Shaping a Minibinder for an EVE Domain

A phenylalanine projected from one helix of the target, an EVE domain-containing protein from Thermoactinomycetaceae, with a histidine and a valine nearby and acidic side chains to one side. A 77-residue helical minibinder was modeled against this surface. All structures and binding outcomes described here were computed rather than measured.

Target sequence: MNQAWIFQYNPRYGFDLMEYLKQYDPNDAETPTWSVNQHRKKIKKGDEVFFWKTQPDSGIYVIGRTLSDPFASHEPTRFGAIKCYVQFDYVLNKPILRKHLLTDPDFTHLSVLRNPKGTNFPVSPKEREILWEFFKHVGISSVF

Starting binder: MTPEQREVLEEFLRRLENQPMGDNPAWREFSINSMEKTLKRARENGDDLDDALEYGLKKAEAGALFFRDLREAEEAQ

Folding the sequences together gives this model.
Amino acid sequence: MNQAWIFQYNPRYGFDLMEYLKQYDPNDAETPTWSVNQHRKKIKKGDEVFFWKTQPDSGIYVIGRTLSDPFASHEPTRFGAIKCYVQFDYVLNKPILRKHLLTDPDFTHLSVLRNPKGTNFPVSPKEREILWEFFKHVGISSVF
Amino acid sequence: MTPEQREVLEEFLRRLENQPMGDNPAWREFSINSMEKTLKRARENGDDLDDALEYGLKKAEAGALFFRDLREAEEAQ
């Protein structure tokens, strides 16, 4: 069984996922990477990823997956030297915002809400199931 | 579903109708589905049905913000 994760980004630090996706062509682009700063021994190839924007309008915007286990990059950045390859699968037609989850008793223990410092946060199987209910209500569109 | 769980579901439905979002079909469906799952887990775990009712009501209240924002976004288009 694959695990589910939240991978966080802040557009103010030079990478805006939604702007990147405007030009993204999975057939022509170099395979994107994402920093793995937490859970390096637990994150595995084929895991499900919900991409979380920190601000503005904090929340989940994109659904994807890992394409590799974590590996040491030959080009370390200020965000770390350990990365994994990722694939962006769907854009939510409306994001699932932090404010929508904060008071929901099913997300009391969602770590990105509790301690939002970091890059990679676990999502439990129950939390994943419920997030997919939200995704169905807002709708999803294939990245390509 | 046991007769006792059915009574709890019926009470939940009565309380849903009296809330400000009470006539929103998507919110009602979300809330009812969540309550049915809560009752299933309560049966499996032996949980108190009054606690299950309160959890389902809290879940429905939390969902109201999401469905209000979703309706507002649709109207702004």

The binder's second helix placed F30 against that phenylalanine, target F134, and K37 opposite target E133. Its third helix carried F66 into a patch formed by target I96, H100, F134, H137 and V138, and set Y55, K58, K59 and A62 along the target's T103 to D106 loop. Each round made swaps in the baseline, the best design so far. All swaps refer to binder residues.

The first round, K59D+F66N, was a large predicted setback. The model could no longer place the binder with confidence. K59 had formed salt bridges with target D104 and D106, and F66 had covered the patch around F134. An acid facing acids and a small amide in place of a ring were both plausible causes.

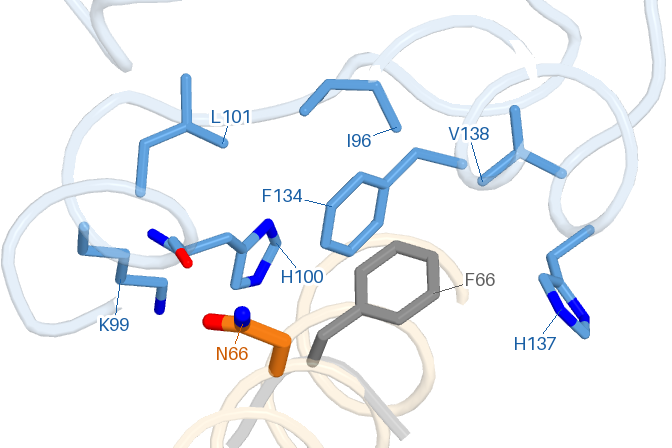
F66N laid onto the earlier pose near target I96, H100 and F134, with the old side chain gray, the new one orange and target residues blue. These views use one predicted model apiece and draw its polar contacts as dashes; only those that persist from model to model count as bonds in the text.

When Y55H+L65A was modeled, the complex was essentially unaffected. Histidine kept the tyrosine's contact with target P105 and hydrogen bond to D106. A65 only grazed target H100, where leucine had rested against K99 and H100, and neighboring contacts shifted. The baseline stood.

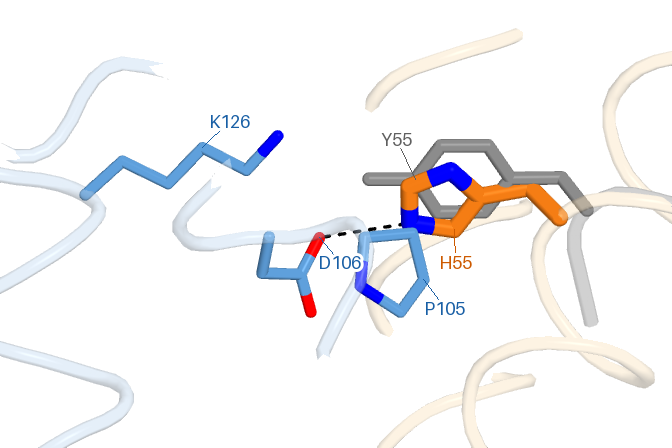
Y55H beside target P105, D106 and K126.

Given Y55V, the variant was expected to bind less well than the baseline. Valine scarcely reached target P105 and could not hydrogen-bond to D106, suggesting that this position needed the reach or polarity shared by tyrosine and histidine.

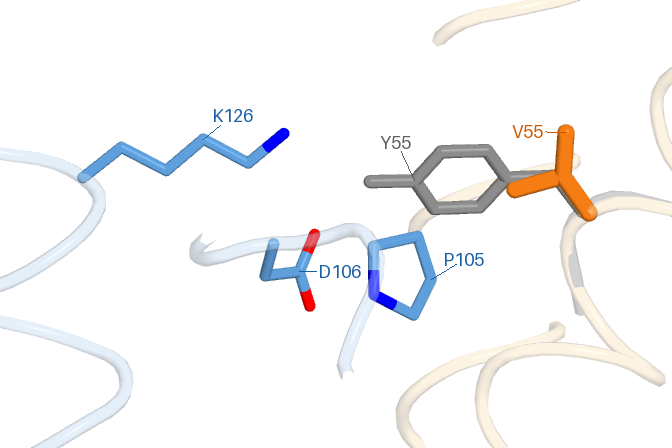
Y55V beside target P105, D106 and K126.

R41E+K59N amounted to a large predicted setback, with no reliable pose. R41 had lain against the like-charged target K126, so glutamate might have seemed suitable. Any such benefit was perhaps outweighed by removing the charge that K59 offered to target D104 and D106.

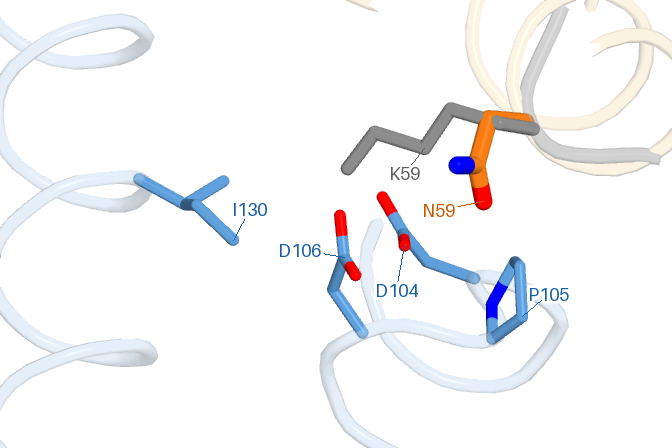
K59N laid onto the earlier pose near target D104, P105 and D106.

Modeling W27Y+K59L+G63V greatly destabilized the complex and left its arrangement uncertain. Neither W27 nor G63 had touched the target steadily, whereas leucine at 59 could not pair with the loop's aspartates. That made K59L the likeliest cause, though effects on the binder's fold remained possible.

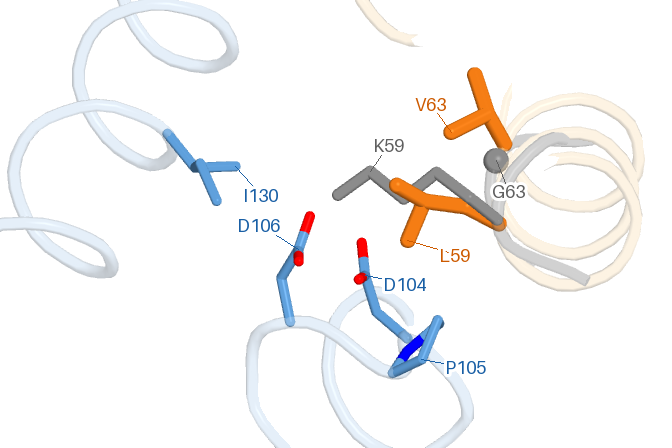
K59L and G63V laid onto the earlier pose near target D104, P105, D106 and I130.

With F30H+L65E+F66I, the variant was expected to fall far short of the baseline. No dependable pose emerged. Both phenylalanines had met target F134, and L65 had lain against K99 and H100. Losing so much nonpolar surface probably mattered, but the swaps could not be separated.

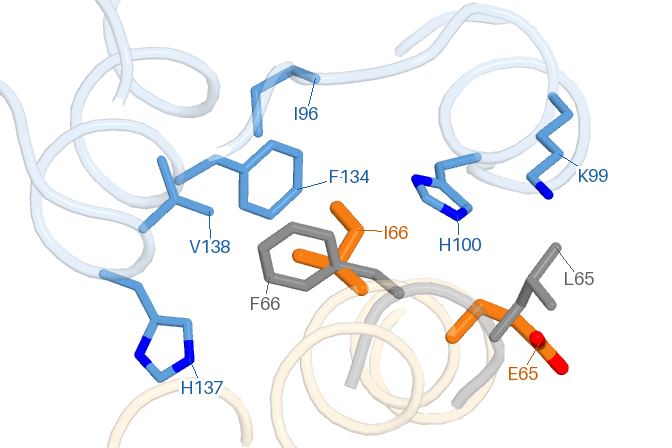
F66I and L65E near target I96, K99, H100, F134, H137 and V138.

The next round, L65I, was a predicted improvement and became the baseline. Isoleucine only brushed target K99, H100 and T103, while leucine had pressed more fully on K99 and H100. The contacts did not explain the gain.

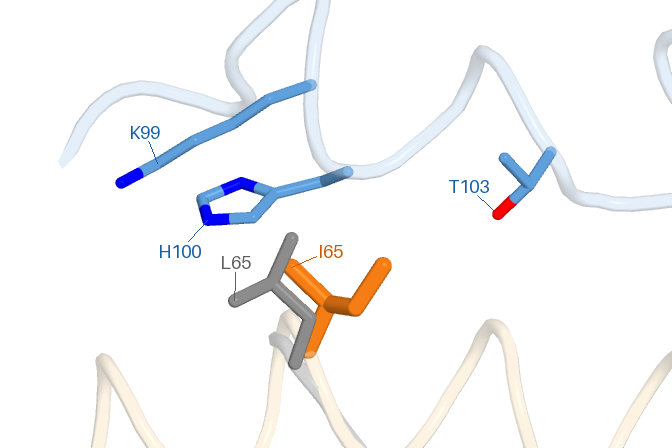
L65I beside target K99, H100 and T103.

When Y55H+G63T was modeled, the complex was stabilized, and both swaps were carried forward. H55 preserved the contacts with target P105 and D106, hydrogen bond included. Threonine reached target F134, which glycine had not. Elsewhere, binder F30 gained contact with E133 and R41 formed a salt bridge with E129, while A73 left K94. The added packing at 63 was an attractive explanation, although G63T was never tried alone.

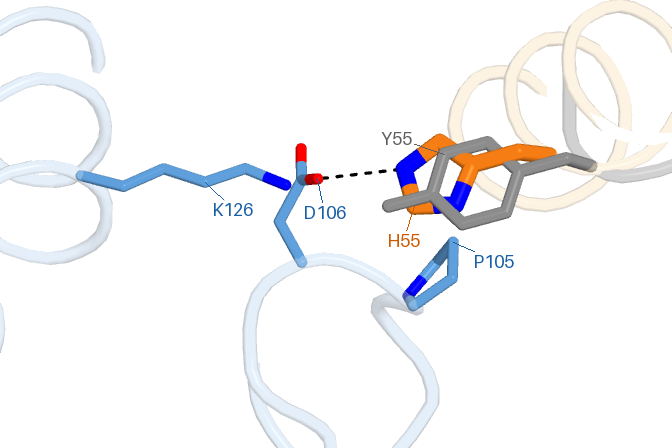
Y55H beside target P105, D106 and K126.

Given F30W+H55Y+F66N, the variant was expected to bind far more weakly, and its placement became unreliable. Tyrosine at 55 had been accommodated before. Suspicion therefore fell on the bulkier ring at 30, beside target E133 and F134, and especially on the repeated withdrawal of F66 from its patch.

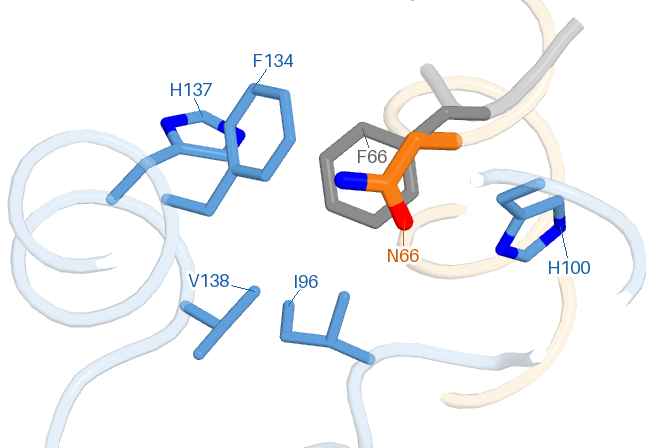
F66N near target I96, H100, F134, H137 and V138.

E61D was a neutral change in the predictions and was not kept. Neither acid made steady contact with the target, so shortening the side chain presumably altered little.

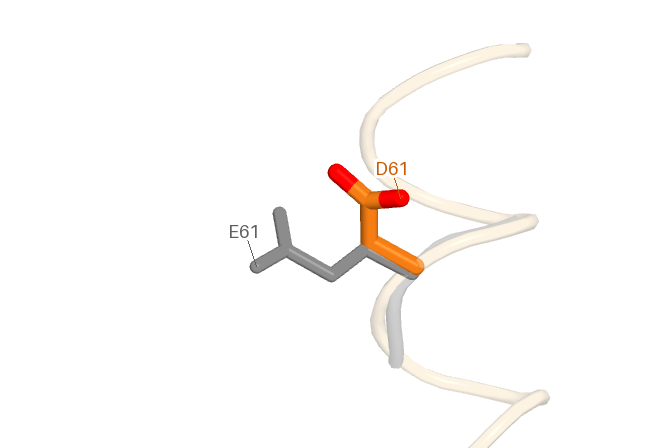
E61D, with no target residue close enough to be drawn.

Modeling A62I+I65Y destabilized the complex. Alanine had fitted against target T103 and D104, but isoleucine met only T103. Tyrosine at 65 skimmed H100, as isoleucine had. The extra bulk added no contacts and may have disturbed the close approach to the loop.

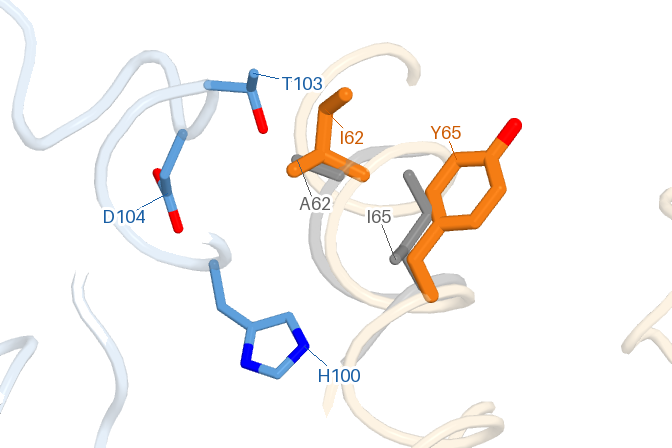
A62I and I65Y beside target H100, T103 and D104.

With R41Y+F67W+L70N, predicted binding fell far below the baseline. Y41 still lay against target K126 but exchanged the salt bridge with E129 for a hydrogen bond. W67 remained on target H137, and N70 on K94. With the same partners retained, the contacts did not account for so large a loss.

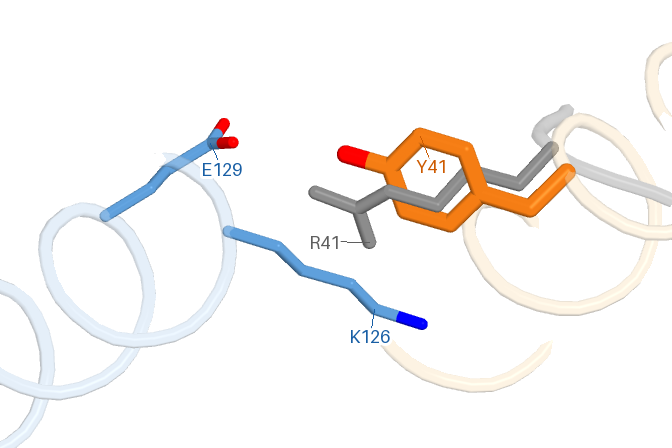
R41Y beside target K126 and E129.

K37A proved neutral in the model, and the baseline stood. Alanine gave up the salt bridge to target E133, and the one between binder R41 and target E129 also disappeared. These pairs apparently contributed little, as is common for charges exposed to water.

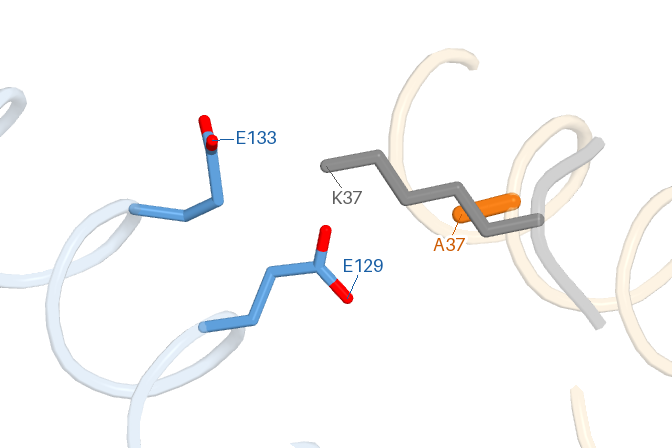
K37A near target E129 and E133.

When K37Q+F67Y+L70T was modeled, the complex was strongly destabilized. Q37 lost the pairing with target E133, but alanine had done so harmlessly, which pointed toward the other swaps. Y67 stayed on target H137, while T70 left K94 to touch V138 and hydrogen-bond to H137. Binder D69 also lost its salt bridge with K99. Greater polarity may have unsettled this end of the helix.

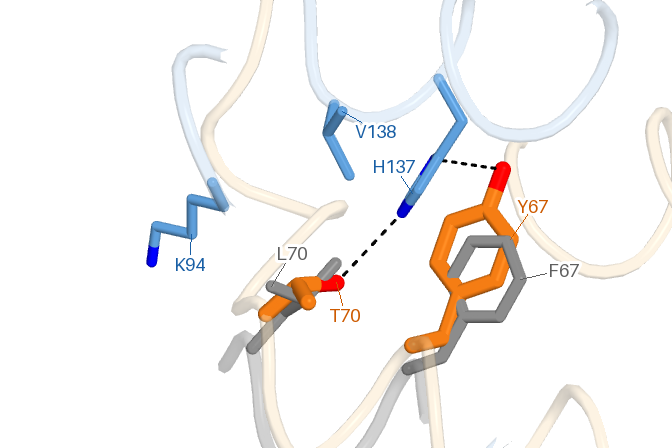
L70T and F67Y beside target K94, H137 and V138.

Given Q19M+G22A+N24S, the variant was expected to surpass the baseline, and it took its place. These positions lay in a binder loop, with no steady target contact before or after. Replacing glycine might have stiffened the loop, but the contacts offered no explanation and no swap was isolated.

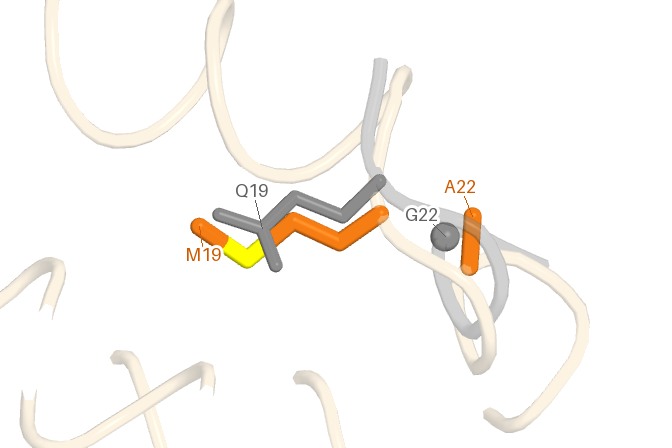
Q19M and G22A, with no target residue close enough to be drawn.

K37D+H55L was a large predicted setback. Leucine retained contact with target P105 but lost D106 and its hydrogen bond, much as valine had. D37 gave up the salt bridges that lysine now made with target E129 and E133. Since simple removal of that lysine had been tolerated, repulsion from the new acid may have added to the damage at 55.

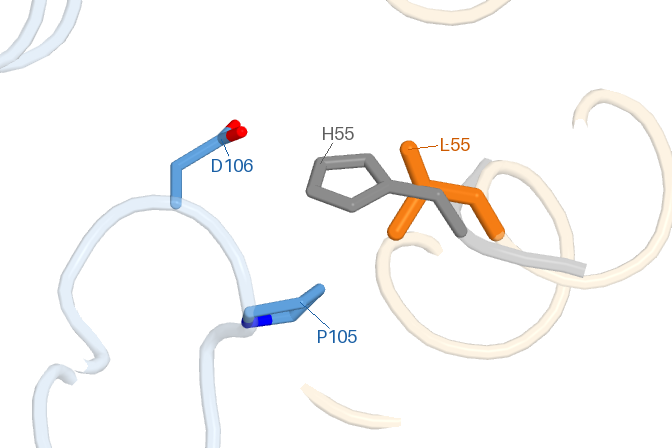
H55L beside target P105 and D106.

Modeling F66K+L70Y severely destabilized the complex, leaving no trustworthy pose. Lysine brought a charge to the position that had faced target I96, F134 and V138, a probable mismatch. Tyrosine replaced the leucine against target K94, and its share of the loss was unknown.

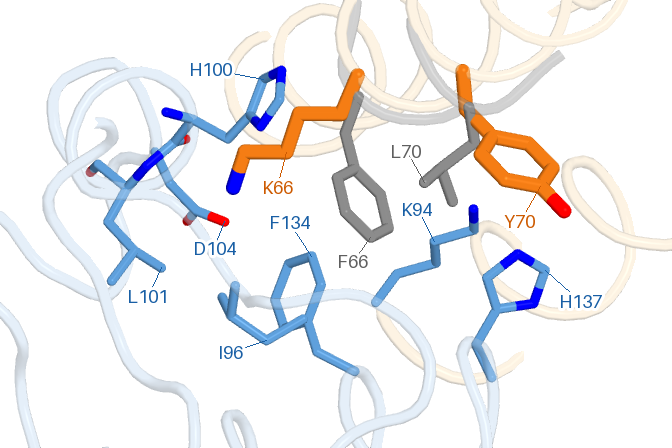
F66K and L70Y laid onto the earlier pose near target K94, I96, H100, F134 and H137.

The best design was thus the baseline carrying Q19M+G22A+N24S+Y55H+G63T+L65I. It was predicted to bind far better than the starting design, with a confidently modeled interface.

Final binder: MTPEQREVLEEFLRRLENMPMADSPAWREFSINSMEKTLKRARENGDDLDDALEHGLKKAEATAIFFRDLREAEEAQ

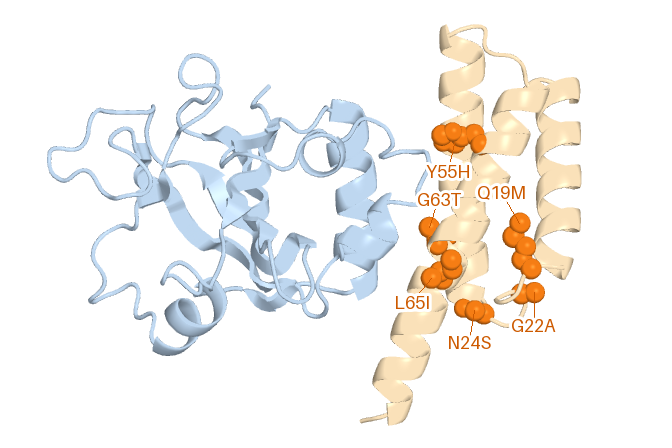
The final complex, with the target pale blue, the binder pale orange and side chains that differ from the start as orange spheres.

For this target, the predictions favored a nonpolar center bordered by complementary polar groups. The center was binder F66 against target I96, H100, F134, H137 and V138, supported by F30 and T63 on F134, F67 on H137 and L70 on K94. At the acidic loop, they favored lysine at 59 for D104 and D106, and histidine or tyrosine at 55 to cover P105 and hydrogen-bond to D106. Every variant lacking F66 or K59 lost its defined pose, although neither was changed alone.

Around these, the preferred design kept a small residue at 62, isoleucine at 65, aspartate at 69 for target K99 and H100, and arginine at 41 near E129, while lysine at 37 was dispensable. The predictions argued against valine or leucine at 55 and, less directly, against losing the charge at 59 or the ring at 66, adding bulk at 62 and 65, placing an acid at 37, or altering 67 and 70 together.